The target was a 3-hydroxyacyl-CoA dehydrogenase from Micrococcales, possibly a single domain of it: MTNSSAAQRSSGNGPEPRGRPARCGAPDADSDFTYIRTSASELPDPERLLINLTRSVIEVLHGARDLEQLARWISEDVYQKLLMQTSIAARARMLKRQHPALPVVRIGRVHMQTPVDDVCEAVVMVQAGKARARAVAIRLEGIDRRWRATSIGVL

The starting design was a 65-residue minibinder: MNRLARILLRLARFFGSRAGRRFLRNVLRDLRDAQDDDEGDEDLEEIVDAVFRILDRSRRRRRRR

In silico complex, binder last:
Amino acid sequence: MTNSSAAQRSSGNGPEPRGRPARCGAPDADSDFTYIRTSASELPDPERLLINLTRSVIEVLHGARDLEQLARWISEDVYQKLLMQTSIAARARMLKRQHPALPVVRIGRVHMQTPVDDVCEAVVMVQAGKARARAVAIRLEGIDRRWRATSIGVL
Amino acid sequence: MNRLARILLRLARFFGSRAGRRFLRNVLRDLRDAQDDDEGDEDLEEIVDAVFRILDRSRRRRRRR
Repeated sequence: MTNSSAAQRSSGNGPEPRGRPARCGAPDADSDFTYIRTSASELPDPERLLINLTRSVIEVLHGARDLEQLARWISEDVYQKLLMQTSIAARARMLKRQHPALPVVRIGRVHMQTPVDDVCEAVVMVQAGKARARAVAIRLEGIDRRWRATSIGVL
Repeated sequence: MNRLARILLRLARFFGSRAGRRFLRNVLRDLRDAQDDDEGDEDLEEIVDAVFRILDRSRRRRRRR
């Protein structure tokens, strides 16, 4: 029986054991709403997301990843921009009868700042194959308890 | 305008007026190093200053309208 109270925890001392058997089973409480801004301090460290997003964007632009795989982490504006860029690249490959070729993608340093409480702005260093190193700029916003990229630019 | 300055200007425009000066400087330094560029640290500061002057001038023109 896990609910019985144990009286012999008192060693007869002055301090009353204020130790409650803390039975804190709180249900996952907040099912009411979903549209609120979420502070960066309440979200996981975004570094892994930034690395994964950067790699994925490069792969999408090279035709090696389906853009729809990113949809839940990016805004509609970012999706439409990437769709256009990917479509242009795919058409060029088709006209040249070339297949997508995925270079080795190396992720370098991630630079981050938090200009306001619910935003992470980052630049991720990346190198695809033997090309010169480039920077990918990403803006993440905390919305509904998760990070979502609302701007992405490959520089 | 040199390559690093063009990249910094694009970064500053991407992030807008809230972009931290130190944040952008650190990115630029990393790009210089990753691209094996010969710009010294004092040259990077001049680039940062020039870009922020361009951005400030653009904001003043918009305000004067």

The site lay mainly on target strands, where hydrophobic V123, M125, A137 and I138 were accompanied by polar R109, H111, Q113 and E121. Target loops added P115, R132, A133 and L155. The binder met this surface with two helices and their connecting loop. Below, positions up to 65 belong to the binder and higher ones to the target.

All structures and changes in binding were computed, not measured. Each variant was compared with the best design so far, called the template.

## Variant 1: F14I/D33R/Q35W

In helix 1, F14 lay against target A137, I138, S151 and I152. In helix 2, D33 had no steady contact, and Q35 hydrogen-bonded to R132 and A133. With F14I/D33R/Q35W, predicted affinity was greatly lowered. I14 kept A137 but lost I138 and I152, while R33 sat near target R109. A poorly fitting β-branched side chain and charge repulsion may both have contributed.

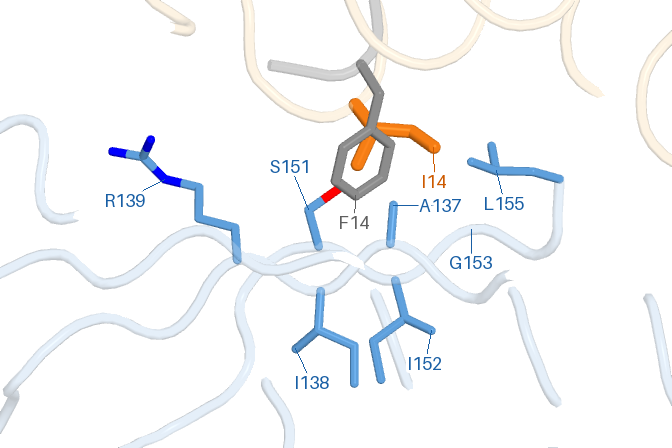
F14I near target A137, I138 and S151, with the old side chain gray, the new one orange and target residues blue. Each close-up shows one of several predicted models, with close polar atoms joined by dashes; some don't hold up in repeat predictions, and the text doesn't count them.

## Variant 2: R18Y/F23T/V27L

Loop residue R18 lay near target R139. In helix 2, F23 covered H111, M112, Q113, A122 and V123, and V27 touched H111 and V123. The prediction was that R18Y/F23T/V27L would severely compromise binding. L27 kept its partners, but Y18 and T23 only grazed the target, suggesting that the missing phenyl ring was costly.

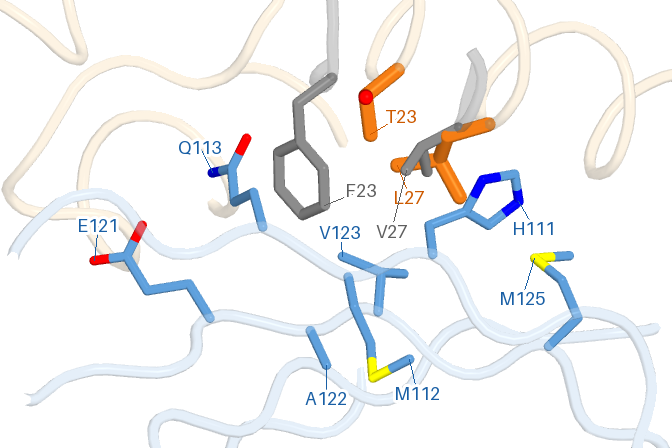
F23T and V27L beside target H111, Q113 and V123.

## Variant 3: A12G/F14L/Q35N

A12 had no stable partner, F14 rested on the target patch around A137, and Q35 engaged R132 and A133. What A12G/F14L/Q35N did to modelled binding was essentially nothing, and the template was retained. L14 met G153 and made a backbone hydrogen bond to S151, while N35 kept the bond to A133. New contacts elsewhere, including I7 with target L155, may have offset the lost ring.

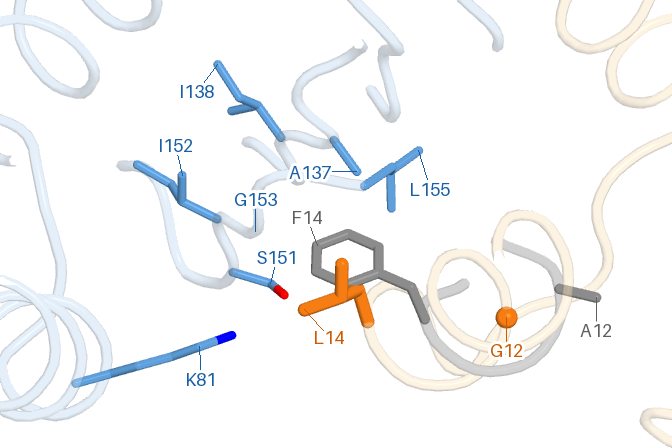
F14L and A12G, shown with target A137, S151 and G153.

## Variant 4: F14L/F23M/V27L

F14 contacted target A137 and its neighbours, while F23 and V27 shared H111 and V123. In the prediction, F14L/F23M/V27L seemed to hurt binding. M23 did not reach A122, and both L27 and D30 lacked packing against H111. Since F14L had been tolerated in variant 3, the helix 2 mutations were the likelier cause.

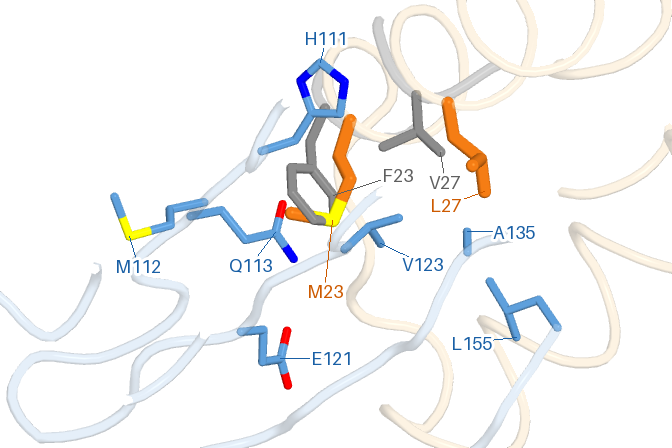
F23M and V27L near target H111, M112 and V123.

## Variant 5: N26L/V27T/Q35I

N26 brushed target H111, V27 sat against H111 and V123, and Q35 bonded to R132 and A133. For mutant N26L/V27T/Q35I, computed binding was sharply diminished. L26 remained peripheral, T27 kept only V123, and I35 made neither hydrogen bond. Losing the hold on the target loop and placing a hydroxyl beside V123 were both plausible costs.

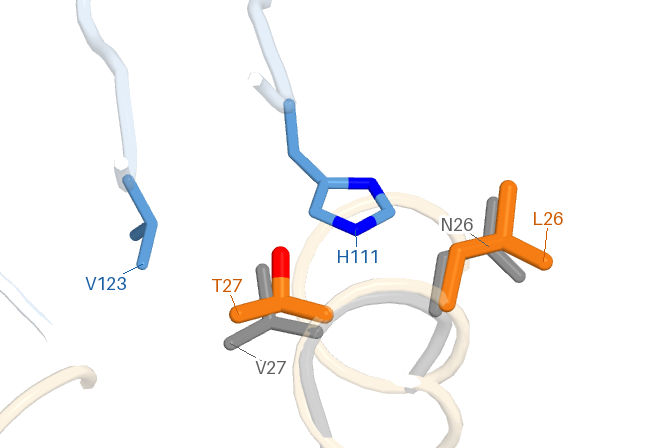
V27T and N26L with target H111 and V123.

## Variant 6: R10M/N26T/A34I

R10 in helix 1 leaned on target L155, N26 skimmed H111, and A34 in helix 2 scarcely reached M125 and A133. With R10M/N26T/A34I, expected affinity was lowered. M10 kept L155 and I34 gained firmer contact with M125, but the backbone of binder G20 lost its hydrogen bond to Q113. These contacts did not clearly explain the decline.

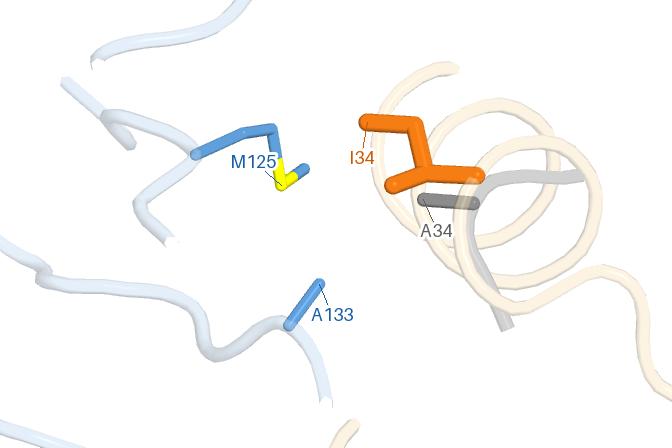
A34I beside target M125 and A133.

## Variant 7: F14I/F23L/N26A

F14 and F23 covered the target patches around A137 and H111, with N26 at the edge of the latter. The model indicated that F14I/F23L/N26A would compromise binding. A26 settled against H111, but I14 lost I138, and L23 lost A122 and V123. The aliphatic replacements probably filled these surfaces less well than the rings.

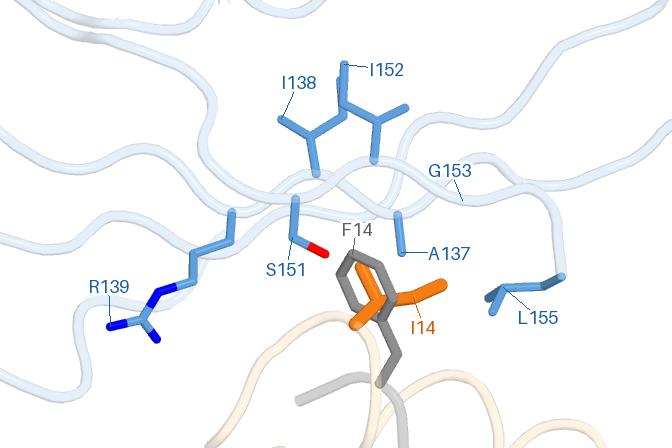
F14I among target A137, I138, S151 and I152.

## Variant 8: R10K/F15Q/F23A

R10 touched target L155, F15 in helix 1 lay over E121, V123 and A137, and F23 bridged the H111 and V123 strands. The predicted effect of R10K/F15Q/F23A was to reduce binding drastically. The variant could not be placed reliably, so its contacts were unknown. Removing two phenyl rings presumably stripped away much of the hydrophobic interface.

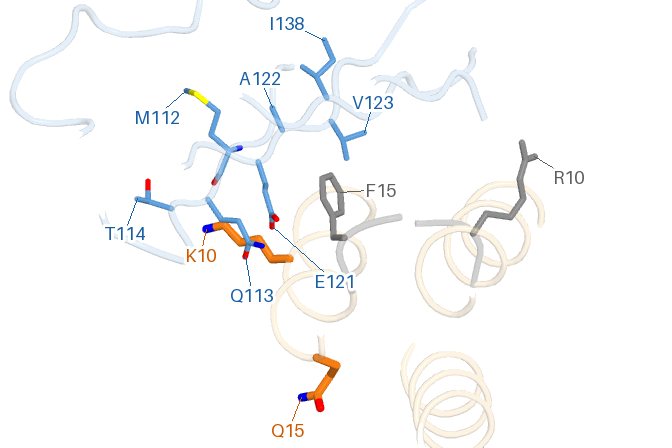
F15Q and R10K laid onto the template's pose, with target E121, A122 and V123.

## Variant 9: F14V/L31E/A34F

F14 occupied the target's A137 patch, L31 rested on M125, and A34 lightly touched M125 and A133. As modelled, F14V/L31E/A34F seemed to hurt binding badly. V14 lost I152, and F34 met M125. E31 bonded to H111 and formed a salt bridge with R109, but D30 lost its own. With one bridge merely traded for another, a charge against M125 and a small residue at 14 may have been costly.

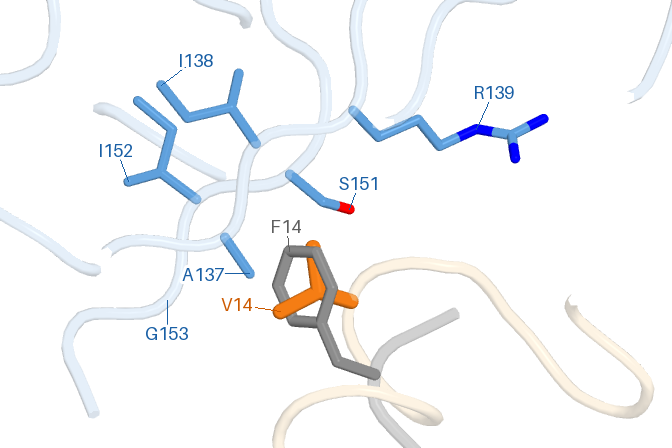
F14V near target A137, I138 and S151.

## Variant 10: R10H/R18Q/V27I

R10 contacted target L155, R18 lay near the like-charged R139, and V27 met H111 and V123. With R10H/R18Q/V27I, predicted affinity was lowered. H10 and I27 kept those partners and Q18 reached P115, but F23 lost V123. The larger I27 may have displaced the ring, although no variant isolated this effect.

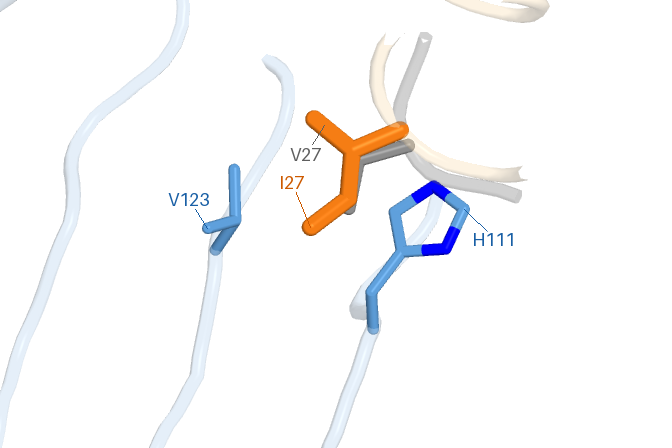
V27I beside target H111 and V123.

## Variant 11: L11I/Q35W/D37E

L11 in helix 1 touched target L155, Q35 engaged R132 and A133, and loop residue D37 had no lasting contact. The calculation suggested that L11I/Q35W/D37E would improve binding, and it became the template.

I11 kept L155, W35 lay against R132 while retaining the bond to the A133 backbone, and E37 grazed R132. Binder I7 gained L155, and F15 gained A122 and I138. An indole suits the flat face of arginine, and closer helix 1 packing may also have helped. Q35W had appeared in variant 1 as well, so it did not ensure a gain.

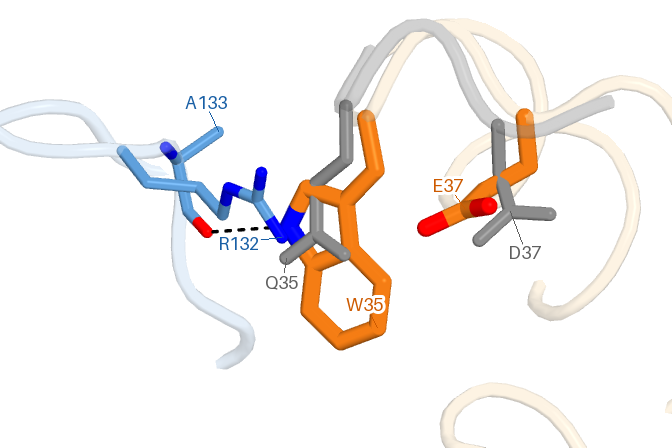
Q35W and D37E near target R132 and A133.

## Variant 12: R3K/A19I/F23Y

R3 in helix 1 touched target R132 despite their like charges, loop residue A19 brushed Q113, and F23 reached A122 and V123. For mutant R3K/A19I/F23Y, computed binding was diminished. K3 stayed near R132 without packing against it, and I19 remained marginal. Y23 hydrogen-bonded to the backbone of E121 and V123 but lost packing on A122 and V123. Those bonds may not have repaid the cost of burying a hydroxyl.

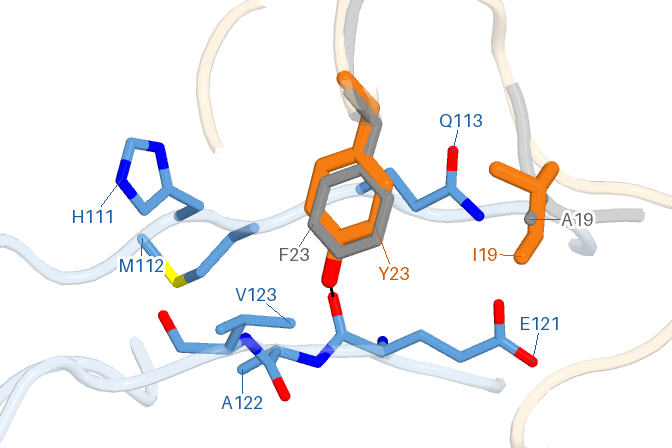
F23Y and A19I with target Q113, E121 and V123.

## Variant 13: R3Y/F14I/N26L

R3 leaned on target R132, F14 covered A137, I138 and S151 through G153, and N26 skimmed H111. The modelled effect of R3Y/F14I/N26L was to reduce binding. Y3 found no steady partner, L26 added little, and I14 lost I138 and I152. Neighbouring F15 lost V123 and I138, suggesting that helix 1 was seated less well.

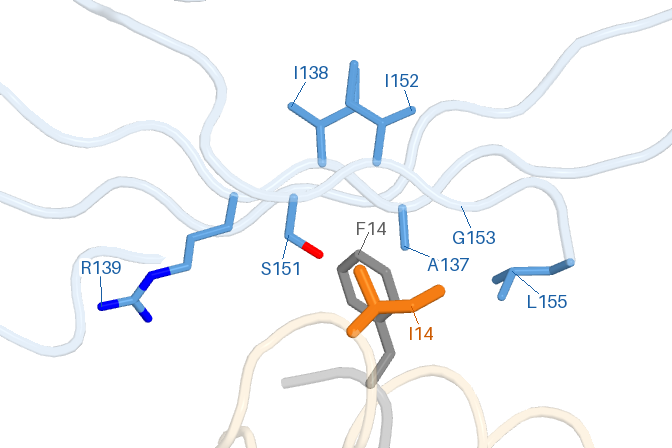
F14I beside target A137, I138 and G153.

## Variant 14: R18T/N26P/A34L

In this template, R18 touched target P115 and made a backbone hydrogen bond to Q113. N26 had only glancing contact with H111, as did A34 with M125 and A133. In the prediction, R18T/N26P/A34L seemed to help binding, and it became the template.

T18 kept both contacts and added a hydrogen bond to E121, while P26 stayed peripheral. L34 packed against both M125 and A133, whereas isoleucine and phenylalanine had engaged only M125. These gains probably outweighed the lost bond between G20 and Q113, although the mutations were not tested separately.

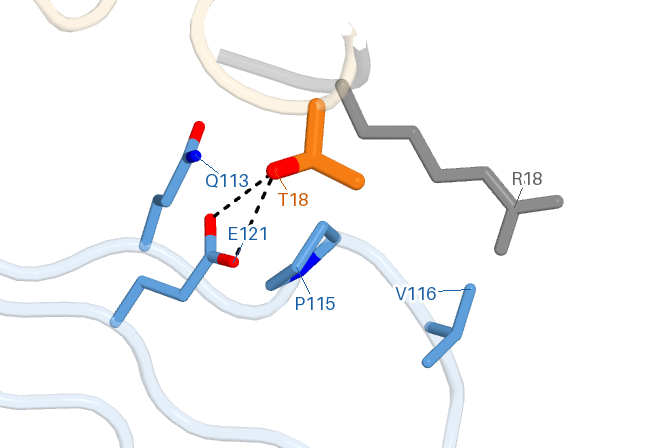
R18T near target Q113, P115 and E121.

## Variant 15: T18E/F23N/L31M

T18 bonded to target Q113 and E121, F23 spanned the H111 and V123 strands, and L31 met M125. For mutant T18E/F23N/L31M, predicted binding was greatly diminished. M31 kept M125, but E18 had no stable contact and N23 held only Q113. Repulsion from target E121 and loss of hydrophobic cover were likely reasons.

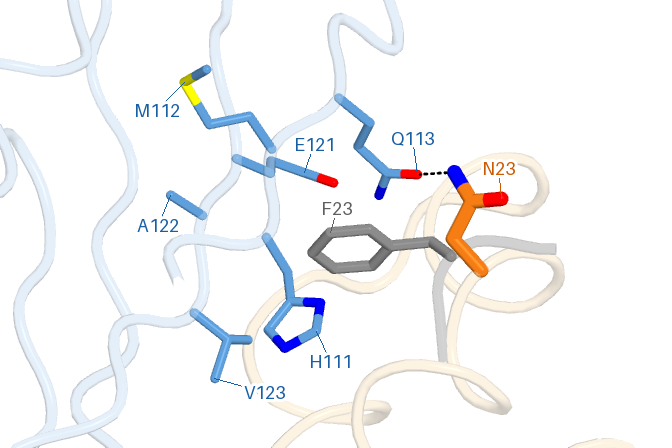
F23N among target H111, Q113 and V123.

## Variant 16: I11V/F23E/L34Q

I11 rested on target L155, F23 on the patch around H111 and V123, and L34 on M125 and A133. With I11V/F23E/L34Q, expected affinity was steeply lowered. V11 kept L155, though I7 lost it. E23 touched only Q113, and Q34 only M125. A carboxylate was probably ill suited to a partly hydrophobic patch near target E121.

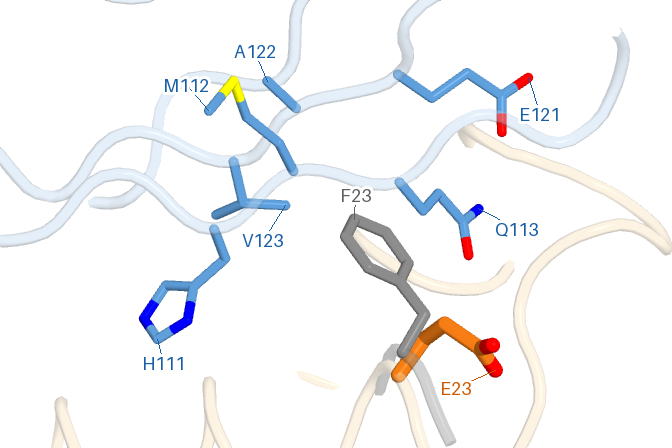
F23E beside target Q113, E121 and V123.

## Final design and interface requirements

Variant 14 was the best design, carrying L11I/R18T/N26P/A34L/Q35W/D37E, and was predicted to bind far better than the start: MNRLARILLRIARFFGSTAGRRFLRPVLRDLRDLWDEDEGDEDLEEIVDAVFRILDRSRRRRRRR

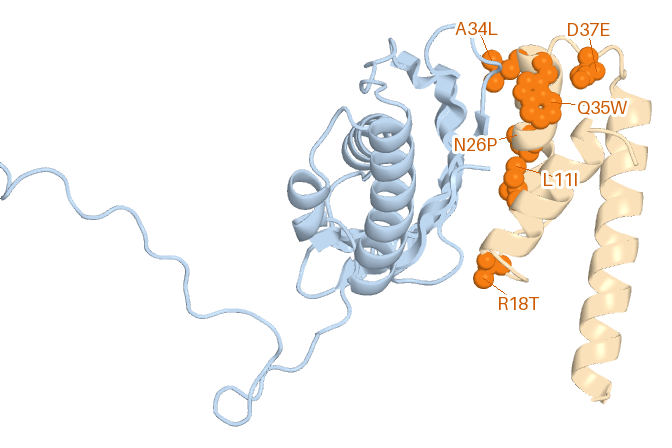
The final complex, with the target pale blue, the binder pale orange and side chains that differ from the start as orange spheres.

The predictions favored an aromatic core of binder F14, F15 and F23 on the target strands. Every variant replacing F23 fared worse, as did the one replacing F15, although always with other mutations present. Leucine could be tolerated at 14, whereas β-branched residues there always accompanied a decline.

Around that core, they favored aliphatic I7 and I11 against target L155, a compact V27 against H111 and V123, and leucines at 31 and 34 over M125. At the edges, the preferred design had a small hydrogen-bond donor at 18 for target E121, an acid at 30 for R109, and tryptophan at 35 against R132, with the bond to the A133 backbone preserved. They argued against small or polar replacements for the core rings and, more tentatively, against acids at 18 or 31 and a positive charge at 33 near target R109.